# Tuning a nanobody against a DUF4761 protein

The starting design was a nanobody modelled against a DUF4761 domain-containing protein from Enterobacterales, with its three CDR loops and some framework residues lying across a helix and neighbouring strands.

Target: MQQVNYQLIRYKSHCSIYRGFSVHKLPRNATRKITQYRVTLGDDSFGKFDALAQATGFIDRLFEGRK

Starting nanobody: QVQLQESGGGLVAAGGSLRLSCAASGNIENINFMGWYRQAPGKERELVASILRSGYENYADSVKGRFTISRDNAKNTVYLAMASLKPEDTAVYYCAALTISFPKGPGGGSKPRLYWGQGTQVTVSS

Here is the predicted structure of the unmutated complex.
């Protein structure tokens, strides 16, 4: 098992890539009271999270599905 | 090469309950995420609930406290128990499974792939 430090790579003002998944920053507006982060693979959403670390932590859990 | 088969949809009165099932078959050993999505007419498909191999559950805000996802690992089946149903829950519900595989060797990357069932209709009458 390797210890690997994965990088969050921004490629647009509100979009980053982490471990092959897109992380979309969703700014506050009239209905969204806090900044949220959506994780996608292609057009498919895997959830919205209230913090960037929660989004990347969710992606990390996708790779750790044992025990 | 993952096949997903949904069942359990139907017509139910508001306030009622339904339980959806999704059985996975084929090359299931690398399924790390299973979830339920729904799509109402004129709306985009949205994630309703998901469960990771680790047991981590996630729910859309609109269904928290009313829907429960669970998994039977022996049958490779996930369930969505839906209670206190509302007309706005009316939609086609789709099961999805994400496989992640890790090719051997230092240069190997993950290969995530998402598979879909054909959908099952849930209709909640007022």
């Amino acid at each position: 098992m390797q210890q690997v430090n994965y990088q969050l790579i921004r490629y647009k003002s509100h979009c980053s890539i982490y471990r092959g998944f897109s992380v979309h920053k969703l700014p506050r507006n009239a209905t969204r009271k806090i900044t949220q982060y959506r994780v996608t693979l292609g057009d498919d959403s895997f959830g919205k999270f209230d913090a960037l670390a929660q989004a990347t932590g969710f992606i990390d859990r996708l790779f750790e599905g044992r025990k | 090469q993952v096949q997903l088969q949904e069942s359990g949809g139907g017509l139910v009165a508001a306030g009622g309950s339904l339980r959806l099932s999704c059985a996975a078959s084929g090359n299931i050993e690398n399924i790390n995420f299973m979830g339920w999505y729904r799509q109402a007419p004129g709306k985009e498909r949205e994630l309703v609930a998901s469960i990771l191999r680790s047991g981590y559950e996630n729910y859309a805000d609109s269904v928290k406290g009313r829907f429960t996802i669970s998994r039977d690992n022996a049958k490779n089946t996930v369930y969505l128990a839906m209670a206190s149903l509302k007309p706005e829950d009316t939609a086609v519900y789709y099961c999805a499974a994400l496989t992640i595989s890790f090719p051997k060797g230092p240069g190997g990357g993950s290969k995530p792939r998402l598979y879909w069932g054909q959908g099952t209709q849930v209709t909640v009458s007022s």

Numbering runs sequentially along each chain, without an antibody scheme. CDR1 and CDR2 leaned on the target's helix at F58, R61 and L62, while CDR3 stretched from F63 to the strand residues F21, L41, D44 and F46.

Every structure and effect on binding here comes from computation, not experiment. Each round made substitutions in the nanobody's parent sequence, the best design up to that point.

## Round 1: F33N and Y56W

F33 in CDR1 touched target F46, F58 and L62, and Y56 in CDR2 lay against F58 and R61. Computed binding went down, and no reliable pose emerged. Polar asparagine probably suited that greasy patch poorly, though the bulkier tryptophan could share the blame.

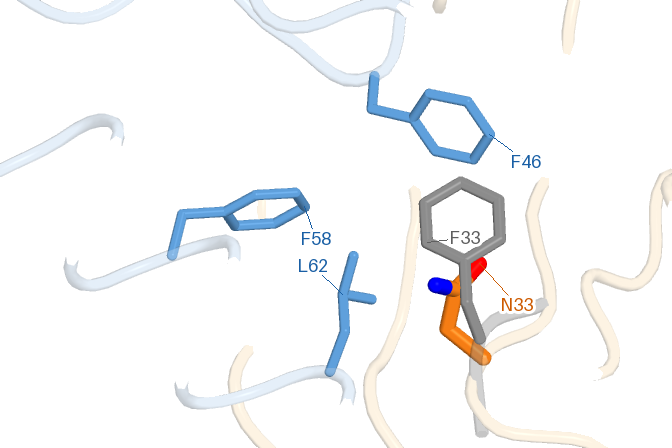
F33N overlaid on the parent pose near target F46, F58 and L62, with the old side chain gray, the new one orange and target residues blue. Each close-up shows one of several predicted models, with close polar atoms joined by dashes; some don't hold up in repeat predictions, and the text doesn't count them.

## Round 2: L114H

L114 in CDR3 rested on target D44 and F46. Histidine was predicted to be harmful and left the pose uncertain. Its polar ring may cover F46 less well than leucine.

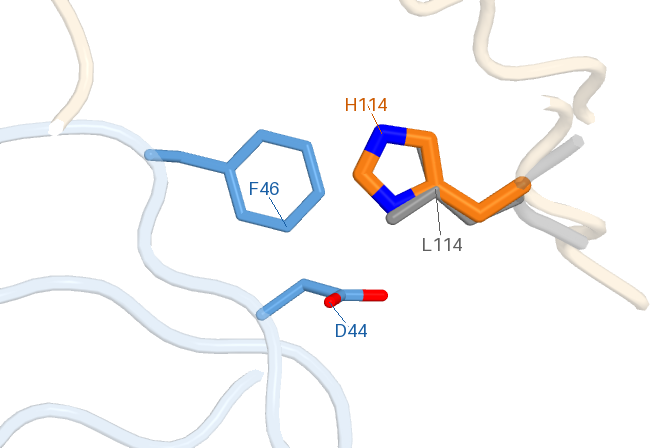
L114H beside target D44 and F46.

## Round 3: S54T and L98V

S54 in CDR2 had no lasting contact, while L98 in CDR3 touched target F21, F46 and L62. Computed binding held steady, so neither was kept. The shorter V98 retained only F46, but T54 reached E64 and the nanobody's I100 gained a backbone hydrogen bond to R66. Gains and losses may have cancelled.

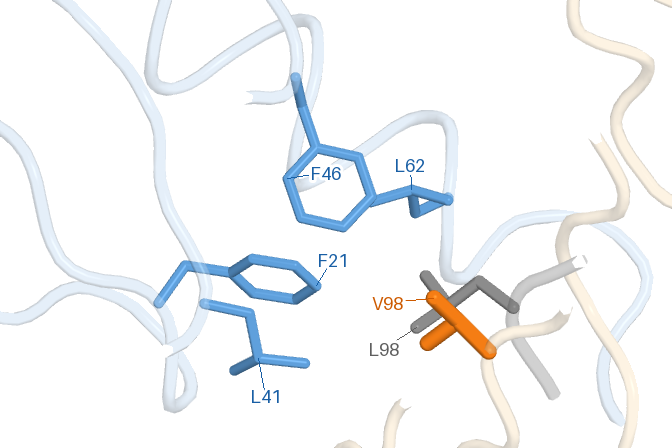
L98V with target F21, L41, F46 and L62.

## Round 4: F33I and Y56L

These substitutions replaced the rings against target F46, F58, R61 and L62 with branched side chains. The pair was predicted to be harmful, with no dependable pose. Hydrophobicity alone apparently could not replace at least one of the rings.

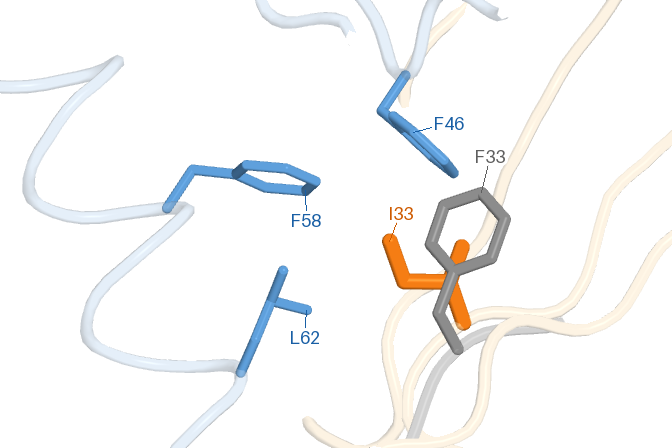
F33I facing target F46, F58 and L62.

## Round 5: S54Y

S54, with no steady partner, became tyrosine. Predicted binding hardly moved, and the serine stayed. Y54 touched target E64 and G65 and hydrogen-bonded to the G65 backbone, so extra contacts did not guarantee a gain.

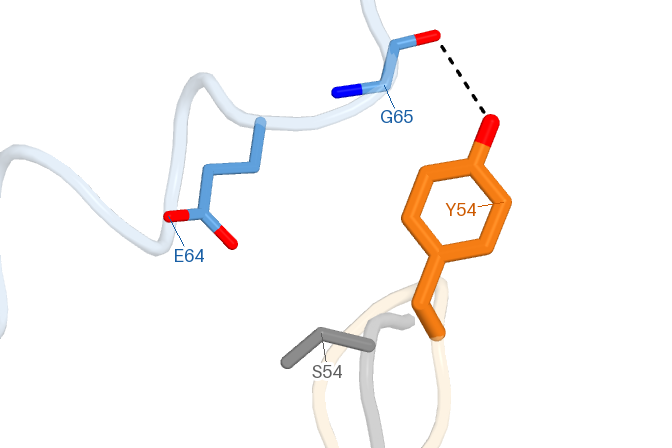
S54Y next to target E64 and G65.

## Round 6: I100P

I100 in CDR3 sat against target L62 and F63. With proline, computed binding fell and the pose became unreliable. Proline reaches less far and constrains the backbone, either of which could have disturbed the loop's fit.

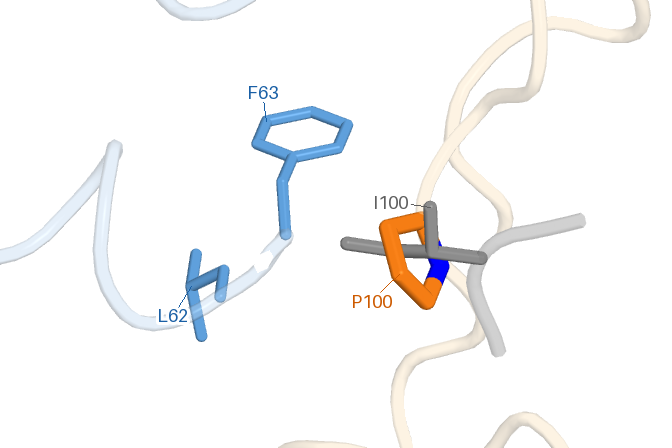
I100P near target L62 and F63.

## Round 7: R53M

R53 in CDR2 touched target G65, close to the similarly charged R66. Methionine was predicted to be harmless but was not adopted. It kept the G65 contact without the charge, suggesting that repulsion had cost little.

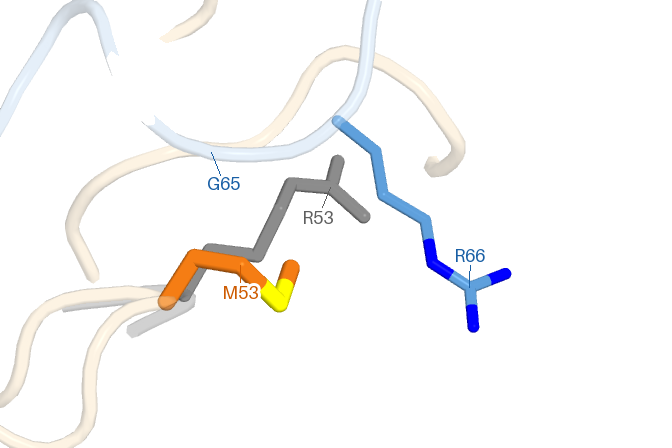
R53M alongside target G65 and R66.

## Round 8: Y56M and I100S

Y56 covered target F58 and R61, and I100 covered L62 and F63. Computed binding dropped, leaving no trustworthy pose. Small, polar serine plausibly left that hydrophobic surface uncovered, although its effect was not separated from Y56M.

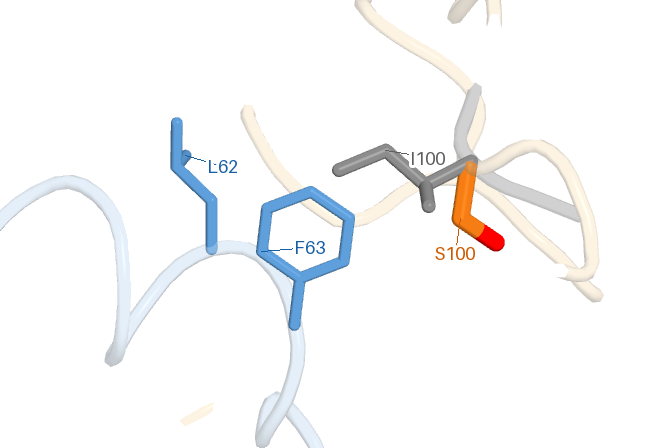
I100S overlaid on the parent pose near target L62 and F63.

## Round 9: N32I and I100M

N32 in CDR1 touched target L62 and hydrogen-bonded to its backbone, while I100 met L62 and F63. Computed binding went up, and both substitutions entered the parent sequence.

I32 gave up the hydrogen bond but touched L62 and R66. M100 lay against F21 and F63, and the nanobody's L98 lost contact with L62. Better nonpolar packing may explain the gain, but this round could not apportion it.

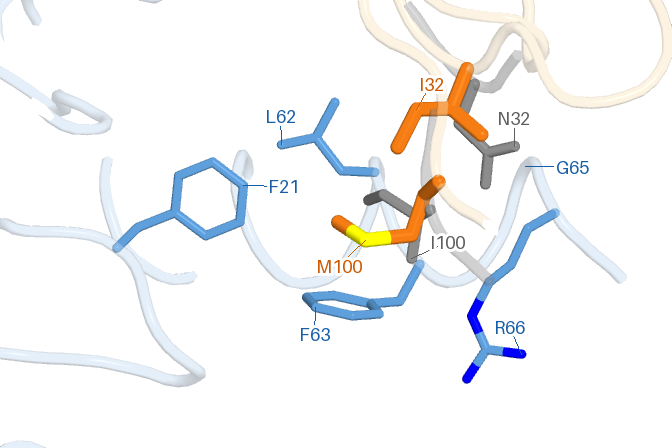
N32I and I100M among target F21, L62, F63, G65 and R66.

## Round 10: L52D

L52 in CDR2 nestled against target F58, R61 and L62. Aspartate was predicted to be very harmful, and no convincing pose remained. Despite the positive R61 nearby, burying a charge against F58 and L62 was probably too costly.

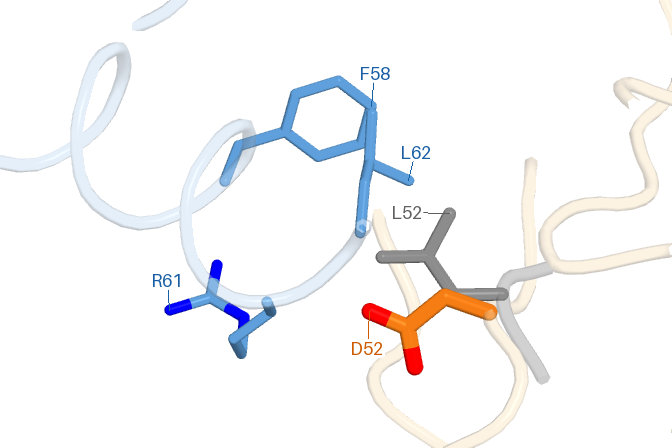
L52D facing target F58, R61 and L62.

## Round 11: L52E and Y56M

Both original residues touched target F58 and R61, with L52 also reaching L62. Computed binding fell sharply. The nanobody took a different pose, where E52 formed a salt bridge with R19 and touched F63, while M56 met R19. As in round 10, the original site seemed to reject an acid at position 52.

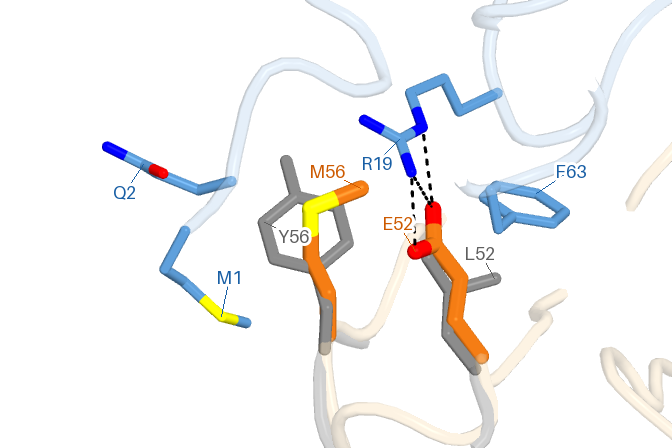
L52E and Y56M with the parent overlaid on the new pose, near target M1, Q2, R19 and F63.

## Round 12: L98Q and F102D

In this parent's CDR3, L98 touched target F21 and F46, and F102 touched F63 and R66. Predicted binding plunged, and the pose could not be trusted. Both substitutions brought polar groups to aromatic surfaces, so either could have been responsible.

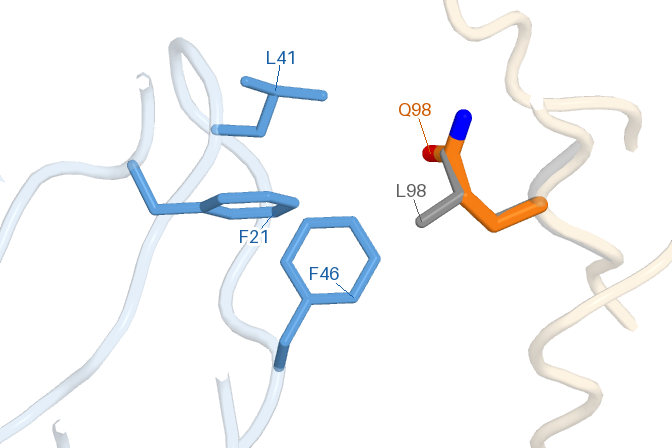
L98Q overlaid on the parent pose near target F21, L41 and F46.

## Round 13: P112R

P112 in CDR3 rested on target L41. Arginine was predicted to be helpful and joined the parent sequence. R112 also touched L41, so the contacts did not explain the improvement. A longer side chain or a freer backbone may have helped.

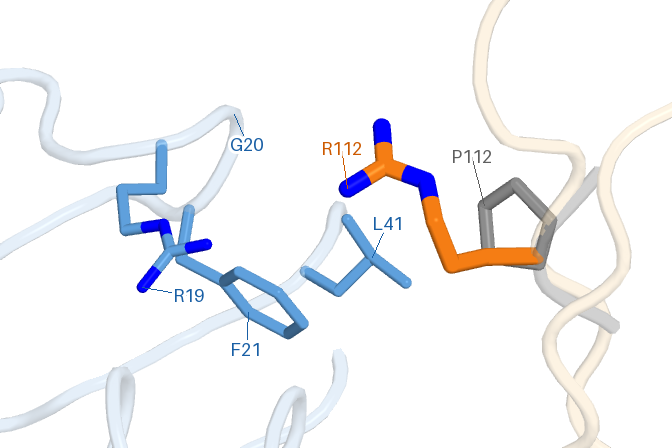
P112R with target R19, G20, F21 and L41.

## Round 14: M100I

M100, lying against target F21 and F63, reverted to isoleucine. Computed binding was essentially unchanged, and methionine stayed. I100 retained only F63, so reaching F21 seemed optional. This hinted that N32I had mattered more in round 9, although the parent had since changed.

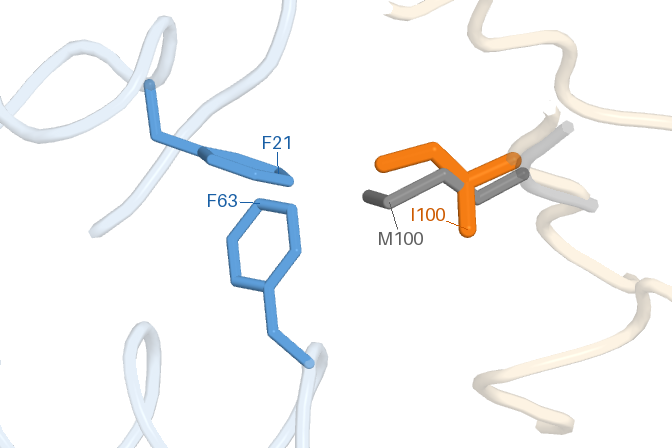
M100I beside target F21 and F63.

## Round 15: F102Y and R112V

F102 now touched target R66, and R112 touched L41. Together, the substitutions were predicted to be very harmful, with no reliable pose. Valine may have undone the benefit of arginine, but tyrosine's added hydroxyl could also have contributed.

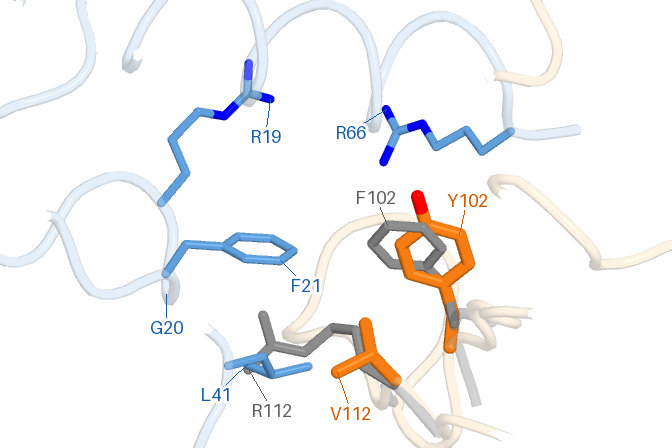
R112V and F102Y overlaid on the parent pose near target R19, G20, F21, L41 and R66.

## Round 16: R53N and Y56L

R53 touched target G65 and hydrogen-bonded to its backbone, while Y56 lay on F58 and R61. Computed binding stayed level, and neither was carried forward. N53 preserved both G65 interactions, whereas L56 only grazed R61. The ring at position 56 seemed dispensable here, pointing tentatively to F33I as the trouble in round 4.

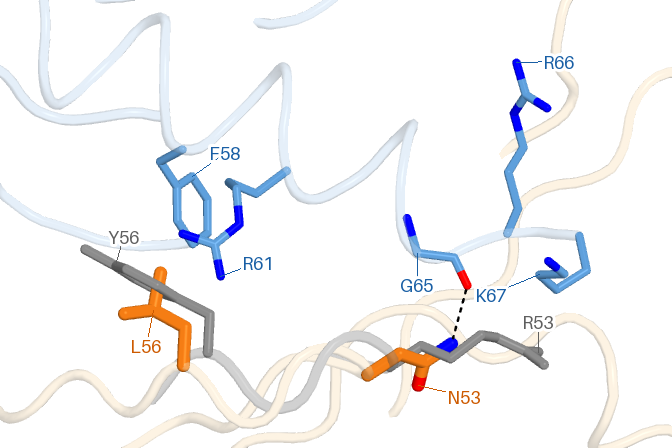
R53N and Y56L with target F58, R61, G65, R66 and K67.

## Round 17: I32A and S54L

I32 touched target L62, and S54 still lacked a steady contact. Computed binding rose, and the parent sequence took both substitutions.

A32 still met L62, while L54 reached E64 and G65. Elsewhere, the nanobody's M100 gained L62 and R112 gained F21, suggesting a snugger overall fit. Tyrosine at position 54 had reached the same residues without benefit, so those contacts alone were an unlikely explanation.

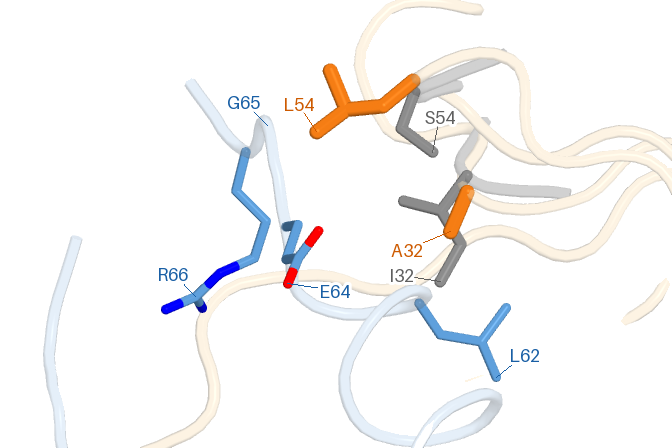
I32A and S54L near target L62, E64, G65 and R66.

## Round 18: R53S and L54Y

R53 now hydrogen-bonded to the target's E64 backbone and touched G65, while L54 lay against both residues. The pair was predicted to be harmful. S53 kept touching G65 and bonded to its backbone instead, and Y54 only brushed E64. Looser packing on this loop may have caused the drop.

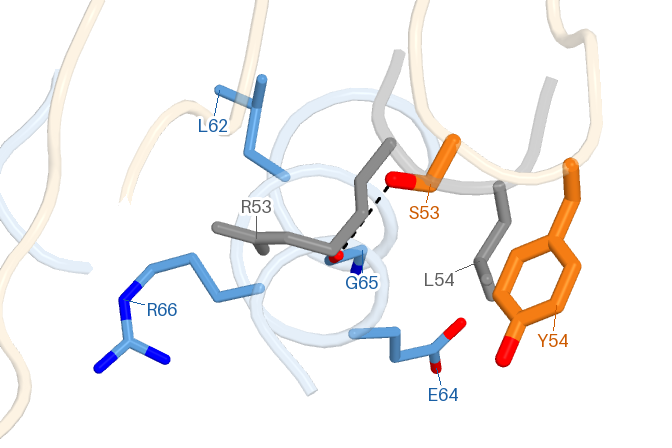
R53S and L54Y near target L62, E64, G65 and R66.

## Round 19: Y56Q and F102E

Y56 rested on target R61, and F102 just skimmed R66. Computed binding went down steeply. In a changed pose, Q56 touched L41 and hydrogen-bonded to the G42 backbone, while E102 formed a salt bridge with R38. These polar contacts apparently could not make up for leaving the original arrangement.

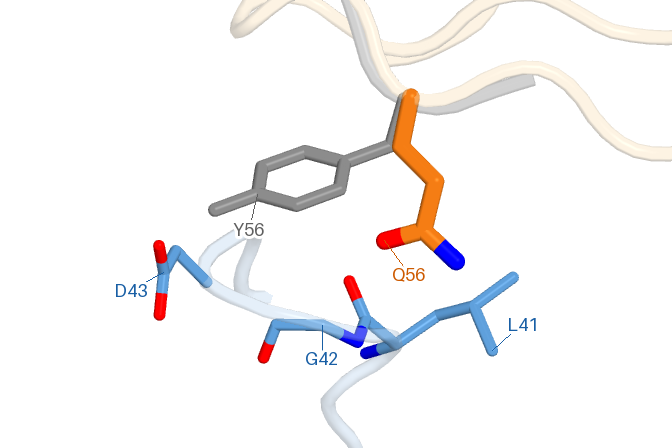
Y56Q with the parent overlaid on the new pose, near target L41, G42 and D43.

## The resulting design

The best design came from round 17 and differed from the start by N32A, S54L, I100M and P112R. Its predicted binding was far better, and its interface was modelled with confidence.

Final nanobody: QVQLQESGGGLVAAGGSLRLSCAASGNIENIAFMGWYRQAPGKERELVASILRLGYENYADSVKGRFTISRDNAKNTVYLAMASLKPEDTAVYYCAALTMSFPKGPGGGSKRRLYWGQGTQVTVSS

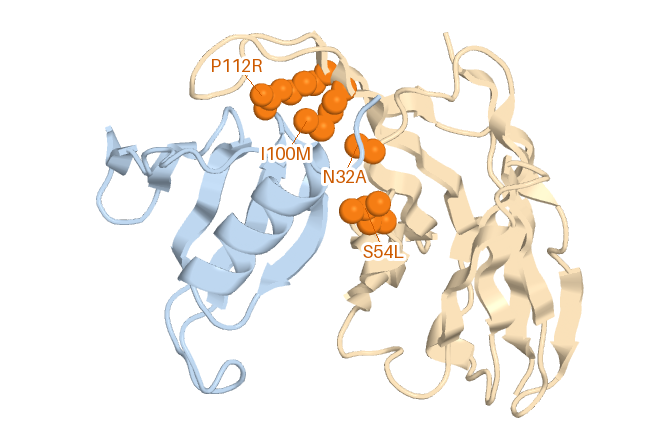
The final complex, with the target pale blue, the nanobody pale orange and the changed side chains as orange spheres.

## What this target wants

The predictions favor nonpolar cover over the target's F21, F46, F58, L62 and F63. On the nanobody, that means an aromatic F33, leucines at 52 and 114, leucine or perhaps valine at 98, and methionine or isoleucine at 100. Framework L47 adds cover on F46, and Y37 hydrogen-bonds to the target's S45 backbone.

Around that core, the models favor arginine at nanobody position 112, which ended up against target F21 and L41 and bonded to the R19 backbone. They also favor A32 together with L54. Positions 53 and 56 tolerated some variation.

The predictions argue against acids at 52, proline at 100 and polar side chains on the hydrophobic patch. F102 is best left alone too: it faded from the interface, but every variant replacing it fared far worse, always alongside another substitution. New salt bridges to the target's arginines appeared only in different poses with much weaker predicted binding.